Researcher: The target is dTDP-4-dehydrorhamnose 3,5-epimerase: MNIEKTFIADLVVLNPSIYNDERGYFFEAYNQSKFNKNGIEYQFIQDNQSFSKRGVIRGLHLQINPFAQAKLVRVLEGEILDVAVDLRKNSPTYGKHFSVVLSSENKKQLMVPHGFAHGFSVLSETASVLYKVDQIYHKESERGIRYDDPILAIDWQINPEEVIVSEKDLILPSLNEVNWSFE

The starting minibinder is: MSLSDLSRYEELRGEVRPRLNREAWREAKAAHGGDKSPEALREMRREVREAVEARLDAALAAEL

This is the structural model for those sequences.
């Protein structure tokens, strides 16, 4: 596998080694030993899967300490714009975001560290997303940032007139309104 | 330029870019006749990004 560093420390894109033949393809989506040797040492304990239609935006979500989550994100079917926002209080890239197209075709994965808000937009007709987490859901630790925050100014790469966002995500604060931090 | 000018520039980017993005999507949708095929949607995303970047500096200058 190949690890692409982003301009944000610890946020990396994974490119799997894909083996093709006449029947299709094979790759190791996750291999703990190989990931550990490459410095990705999270102990994943749960896999989450979602199905979403074009125009859906999910996020931006995180859990704060001591229930912080790292997320290893990949697409089983379709295409998404995957987005991570650095919310680590003392990071030189605090408030910056990175986005990458993840798809069943490109097989890329995003390794989202603790302290990042995460979300995605669905670029294809449908998308099935799977992500591994190293910490269970903890309701009282849930935090988030509004998807359309003017400081973040995220380009979700979908027609804004076709955006579909849950009520829970619509009431999330903007970055200027948050009363919490990630240590 | 001053530090206050840089801060205002960044704030205006957060206000101007969404307006340019909405305008560019409307133009791209019209240019493609409402085609929602995967190929048309990929082309529209490319066209929108290019249009916004091409217009952003001029639009920010007009707001200052």
């Amino acid at each position: 596998m190949n690890i692409e560093k982003t301009f944000i420390a610890d946020l990396v894109v994974l490119n799997p080694s894909i083996y093709n033949d006449e029947r299709g393809y094979f790759f190791e989506a996750y291999n703990q030993s190989k990931f550990n040797k490459n410095g990705i040492e999270y102990q994943f304990i749960q896999d989450n899967q979602s199905f979403s239609k074009r125009g859906v935006i999910r996020g931006l979500h995180l859990q704060i300490n001591p229930f912080a989550q790292a997320k290893l994100v990949r697409v089983l079917e379709g295409e998404i714009l995957d987005v991570a926002v650095d919310l680590r209080k003392n990071s030189p890239t605090y408030g910056k975001h990175f986005s990458v197209v993840l798809s069943s075709e490109n097989k890329k994965q995003l390794m989202v560290p603790h302290g990042f808000a995460h979300g995605f937009s669905v670029l294809s007709e449908t998308a099935s997303v799977l992500y591994k987490v190293d910490q269970i859901y903890h309701k009282e630790s849930e935090r988030g940032i509004r998807y359309d925050d003017p400081i973040l100014a995220i380009d979700w790469q979908i027609n804004p007139e076709e955006v579909i966002v849950s009520e829970k995500d619509l009431i999330l604060p903007s970055l200027n309104e948050v009363n919490w931090s990630f240590e | 330029m001053s530090l206050s000018d840089l801060s205002r520039y960044e704030e205006l980017r957060g206000e101007v870019r969404p307006r340019l993005n909405r305008e560019a999507w409307r133009e791209a949708k019209a240019a493609h006749g409402g085609d929602k095929s995967p190929e048309a949607l990929r082309e529209m995303r490319r066209e929108v990004r290019e249009a916004v970047e091409a217009r952003l500096d001029a639009a920010l200058a007009a707001e200052l």

Modeller: All structures and shifts in binding here are computed predictions, unconfirmed by measurement.

Researcher: The first round changes the binder's helix 1 with Arg17Met. What happens?

Modeller: Arg17 only grazes target Ala153. The calculation has no preference, so the starting design remains the parent, the best design so far. Met17 makes no lasting contact, while binder Glu10 gains a salt bridge to target Lys96.

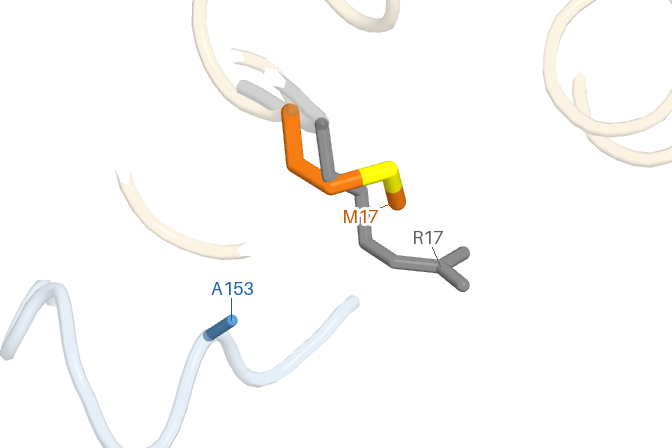
Arg17Met near target Ala153, with the old side chain gray, the new one orange and target residues blue. Each close-up shows one of several predicted models, with close polar atoms joined by dashes; only those that persist from model to model count as bonds in the text.

Researcher: And Arg45Tyr, in helix 2?

Modeller: Arg45 forms a salt bridge with target Glu79 and rests against target Leu123 and Gln157. The change is disfavored. The variant cannot be placed reliably; perhaps a rigid, neutral ring cannot replace arginine's flexible reach and polar tip.

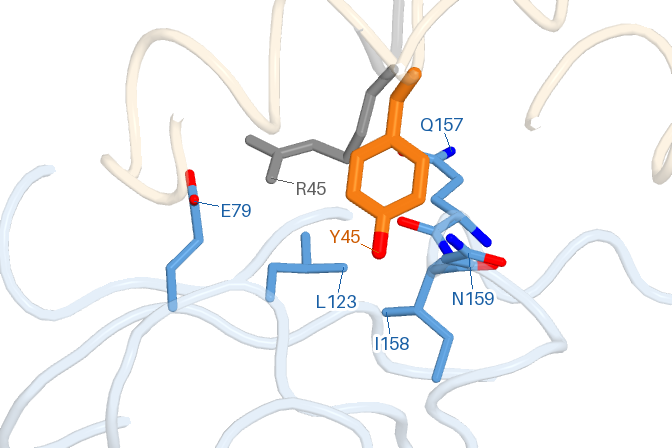
Arg45Tyr overlaid on the parent's pose, with target Glu79, Leu123 and Gln157.

Researcher: What about Lys36Glu with Arg45Lys?

Modeller: Lys36, in the binder's loop, lies near the like-charged target Arg54, and Arg45 has the contacts just described. The calculation disfavors the pair. No dependable pose emerges, and neither change can be blamed alone.

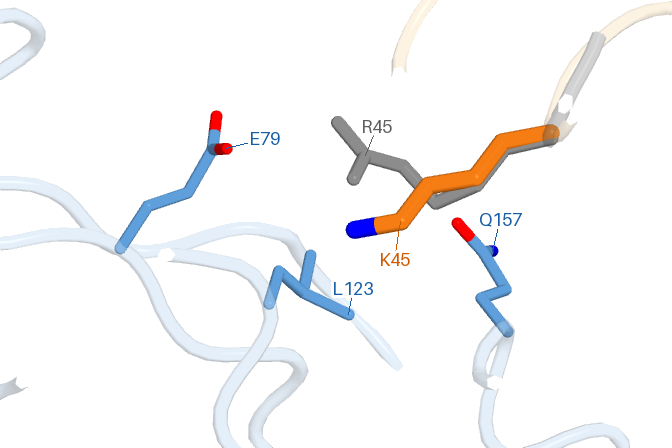
Arg45Lys overlaid on the parent's pose, with target Glu79, Leu123 and Gln157.

Researcher: How does Asn21Glu fare?

Modeller: Asn21, in helix 1, brushes target Asp155 and Pro160. Glutamate is disfavored, and the binder's placement becomes uncertain. Repulsion from that aspartate is one possible cause.

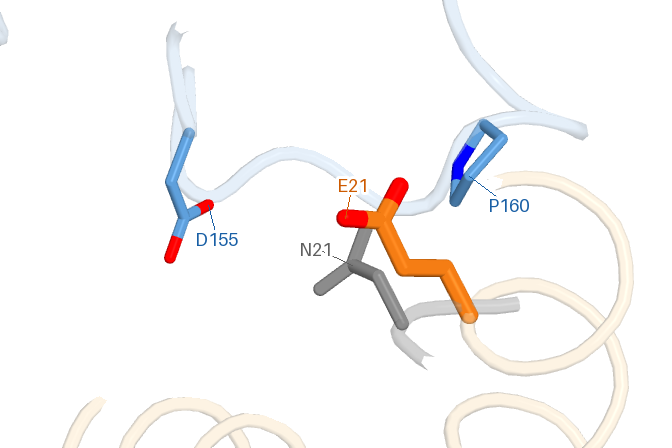
Asn21Glu beside target Asp155 and Pro160.

Researcher: What do Glu10Leu and Glu15Leu do together?

Modeller: Neither helix 1 glutamate touches the target consistently. The pair is favored by the calculation and enters the parent. The leucines make no steady contact either, so contacts don't explain the gain. Shedding negative charge may help against an acidic site.

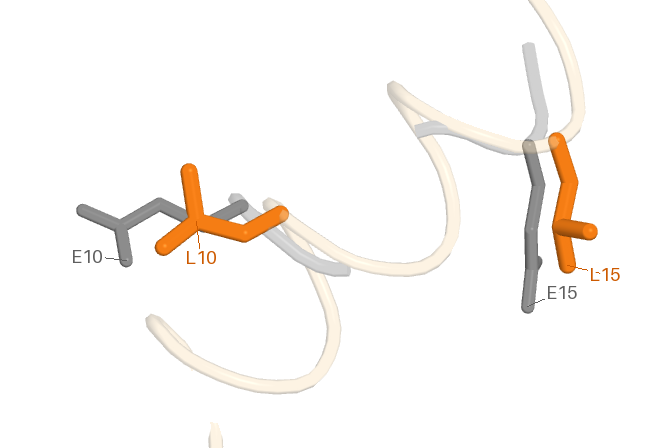
Glu10Leu and Glu15Leu, with no target residue close enough to draw.

Researcher: And Met44Gln?

Modeller: Met44, in helix 2, has no regular target partner. The calculation favors the change, and it is carried forward. Gln44 has no partner either, but binder Lys36 leaves target Arg54 for a salt bridge with target Glu162. Binder Arg45 trades its bridge to target Glu79 for hydrogen bonds to the backbone of target Leu123 and Gln157. The benefit is probably indirect.

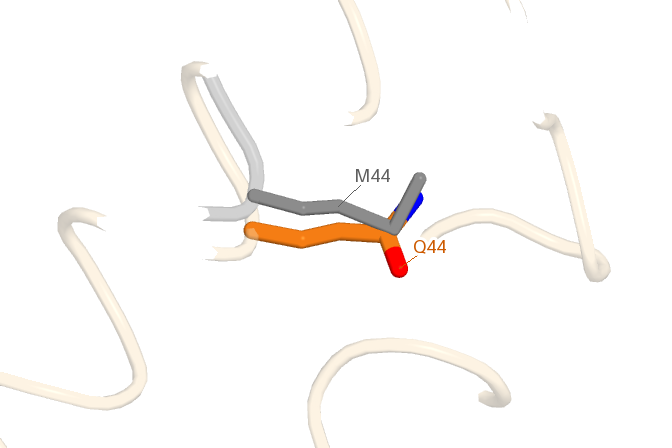
Met44Gln, with no target residue close enough to draw.

Researcher: What follows from Lys29Tyr?

Modeller: Lys29, in helix 1, forms a salt bridge with target Glu162. Tyrosine is disfavored. It finds no stable contact, and binder Trp25 loses its hydrogen bond to the backbone of target Ile158. The bulky ring may unsettle that neighboring interaction.

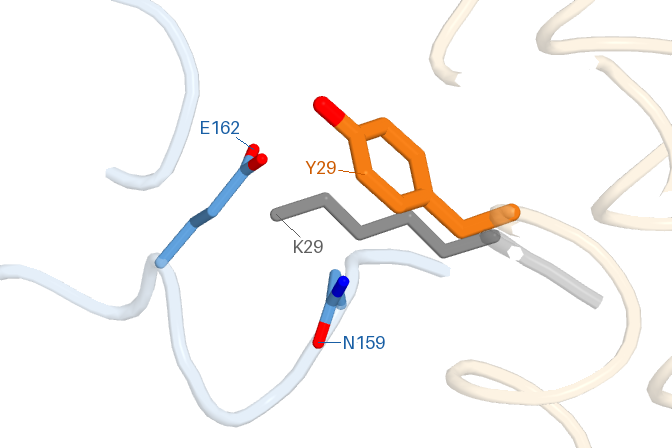
Lys29Tyr with target Asn159 and Glu162.

Researcher: Suppose Lys29Met comes with Arg45Val?

Modeller: Lys29 pairs with target Glu162, while Arg45 holds target Leu123 and Gln157. This combination is strongly disfavored. There is no trustworthy pose, but neither new side chain can make those polar interactions, so either loss could matter.

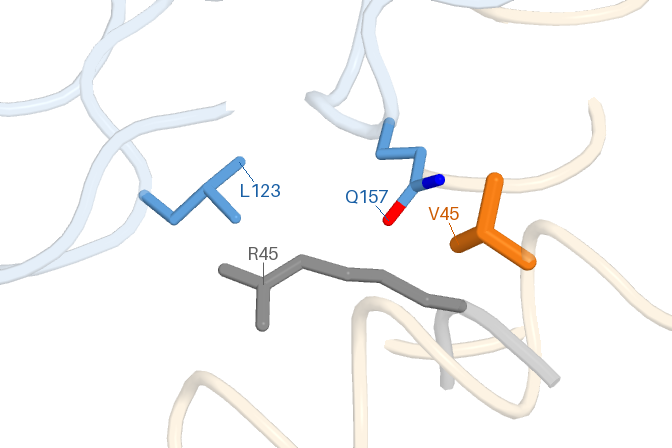
Arg45Val overlaid on the parent's pose, with target Leu123 and Gln157.

Researcher: And Asn21Met with Arg45Val?

Modeller: Asn21 now just skims target Pro160, and Arg45 bonds to the target backbone. The calculation strongly disfavors this pair too, leaving the pose unresolved. Valine, shared with the previous round, is the natural suspect, though it is never tried alone.

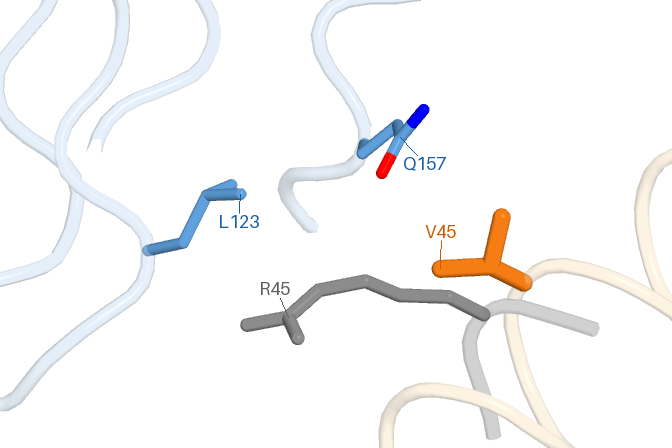
Arg45Val with target Leu123 and Gln157.

Researcher: What about Lys36Leu plus Arg42Asn?

Modeller: Both old residues form salt bridges, Lys36 with target Glu162 and Arg42, in helix 2, with target Glu79. The variant is heavily disfavored and has no reliable placement. Removing two positive charges that face acidic residues is a plausible cause, but their shares are unknown.

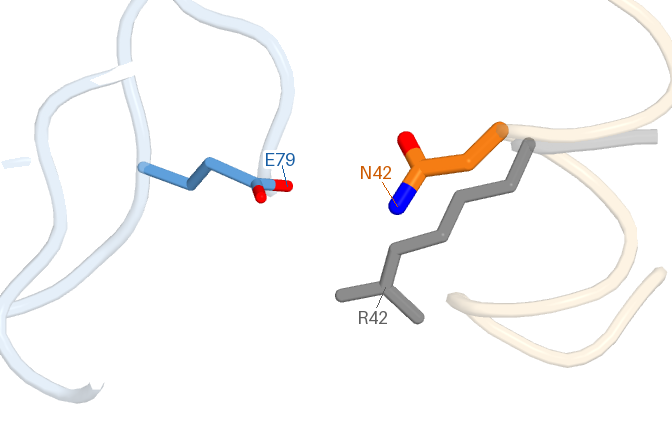
Arg42Asn overlaid on the parent's pose, with target Glu79.

Researcher: How about Lys36Asp with Arg45Met?

Modeller: Lys36 engages target Glu162, and Arg45 target Leu123 and Gln157. By a wide margin, the calculation disfavors the pair. The pose is uncertain, but aspartate could repel that glutamate, and methionine's side chain cannot donate arginine's hydrogen bonds.

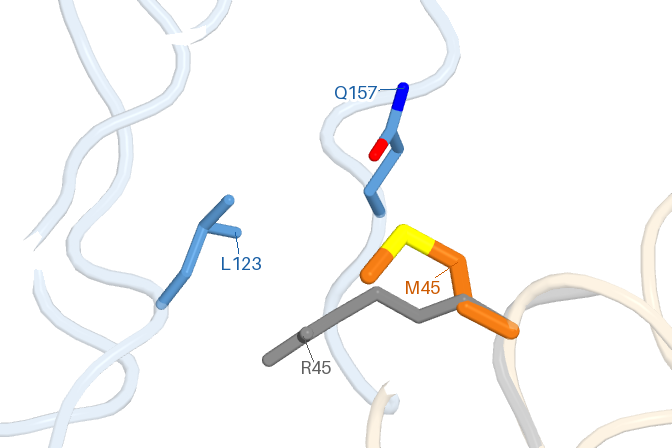
Arg45Met overlaid on the parent's pose, with target Leu123 and Gln157.

Researcher: What does Pro18Phe do?

Modeller: Pro18 sits in helix 1 without a lasting target contact. Phenylalanine is strongly favored and joins the parent. It lies against the target loop at Asp148, Asp149, Pro150 and Ala153. Binder Leu10 now meets target Ile151, and binder Glu11 and Leu15 meet target Pro150. The ring probably supplies a broad packing surface, and removing proline may let the helix settle closer.

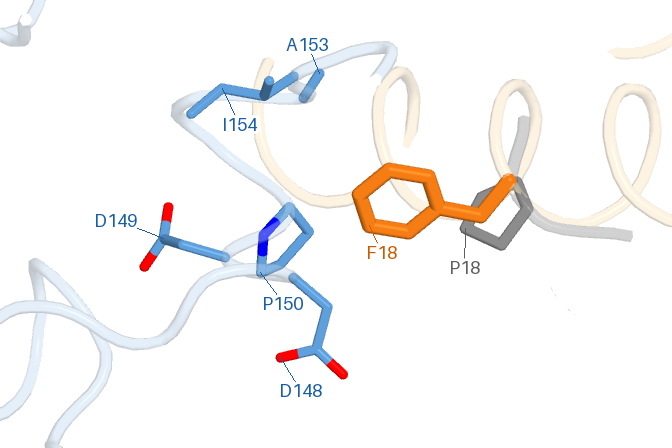
Pro18Phe with target Asp148, Asp149, Pro150, Ala153 and Ile154.

Researcher: And Leu15Ile?

Modeller: Leu15 leans on target Pro150. The calculation rates the two about equally, so leucine stays. Isoleucine only brushes that proline, suggesting some tolerance for looser packing here.

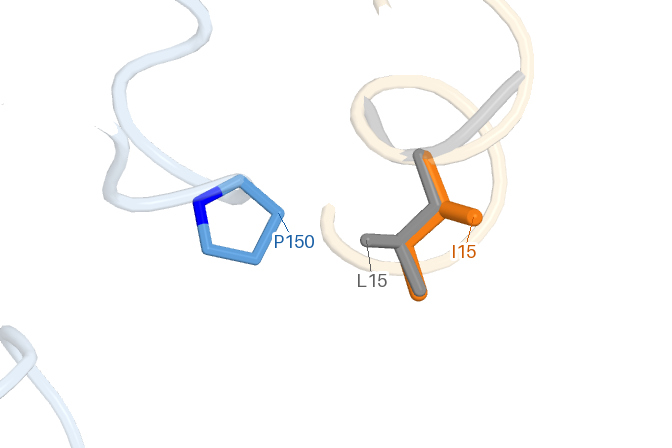
Leu15Ile beside target Pro150.

Researcher: What happens with Gly14Val?

Modeller: Gly14, in helix 1, lightly touches target Pro150 and Ala153. Valine is strongly disfavored. It presses against that alanine, but binder Leu10, Glu11 and Leu15 lose their packing. Binder Lys36 returns to target Arg54, and binder Arg45 to target Glu79. The added bulk seems to wedge the helix away from the loop.

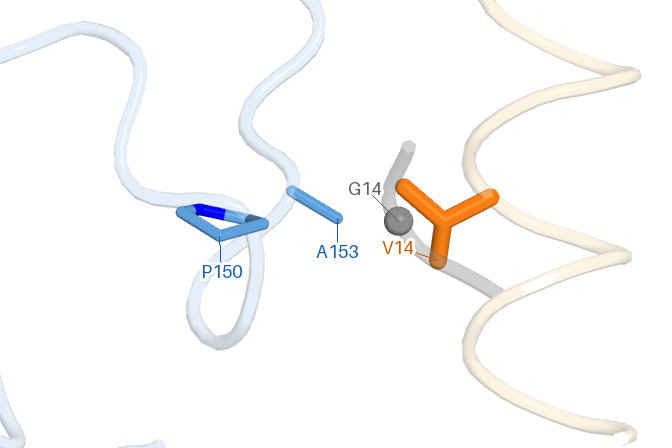
Gly14Val with target Pro150 and Ala153.

Researcher: What of Ser7Trp with Arg49His?

Modeller: Ser7, in helix 1, hydrogen-bonds to target Asn176; Arg49, in helix 2, has no steady partner in this parent. The result is essentially unchanged, and neither change is kept. Trp7 rests on target Ile151 and Leu175, while His49 stays unengaged. New packing may simply offset the lost hydrogen bond.

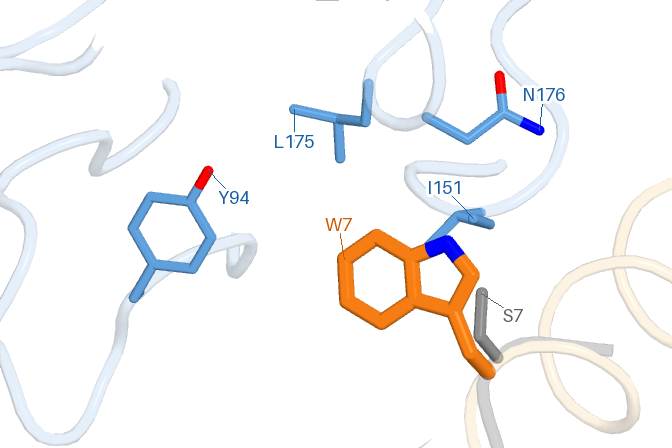
Ser7Trp with target Tyr94, Ile151, Leu175 and Asn176.

Researcher: And Lys29His?

Modeller: Lys29 still bridges to target Glu162. The calculation is indifferent, so the parent stands. Histidine gives up the bridge and merely grazes target Asn159. Losing that bridge alone is therefore unlikely to explain the tyrosine result.

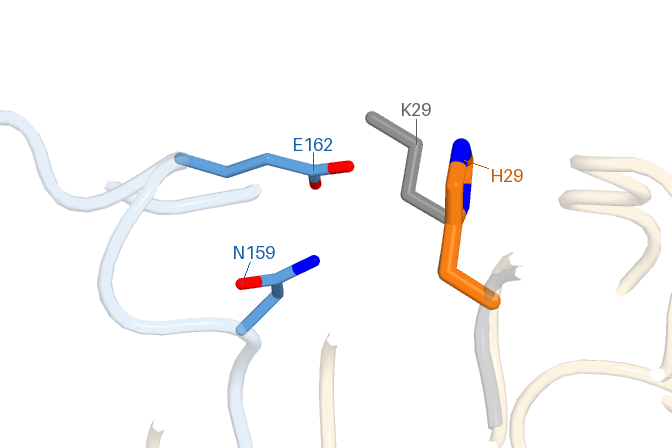
Lys29His with target Asn159 and Glu162.

Researcher: Which design comes out best overall?

Modeller: The one carrying Glu10Leu, Glu15Leu, Pro18Phe and Met44Gln, which is strongly favored over the start and has a confidently predicted interface: MSLSDLSRYLELRGLVRFRLNREAWREAKAAHGGDKSPEALREQRREVREAVEARLDAALAAEL

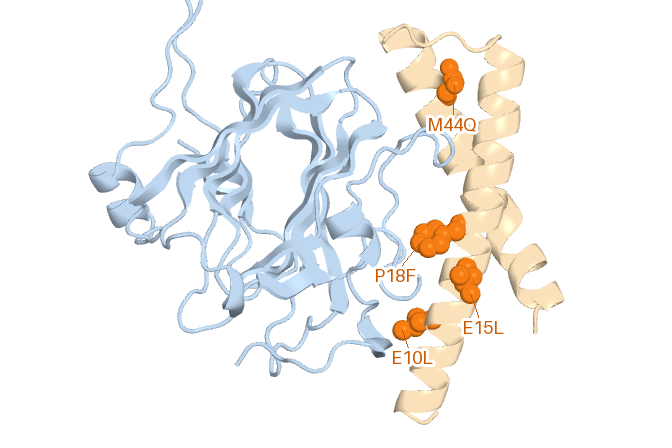
The whole final complex, target pale blue and binder pale orange, with side chains that differ from the start as orange spheres.

Researcher: What does this target want from a binder?

Modeller: The predictions favor packing along its loop from Asp148 to Pro160. An aromatic ring at binder position 18 brings the largest gain, with leucines at 10 and 15 covering target Ile151 and Pro150. Binder Trp25 lies against target Ile158 to Pro160, and binder Arg22 and Leu41 add packing, though none of these three is varied.

They also favor positive side chains facing the acidic residues: binder Arg26 pairs with target Glu161, and binder Lys29 and Lys36 with target Glu162, although histidine is tolerated at 29. Binder position 45 appears to need arginine, which reaches the backbone of target Leu123 and Gln157. Every variant replacing it is disfavored, though only tyrosine is tried alone.

On the binder, the predictions argue for keeping position 14 tiny, and against glutamate at 21, tyrosine at 29, or removing the positive charges at 36 and 42 together.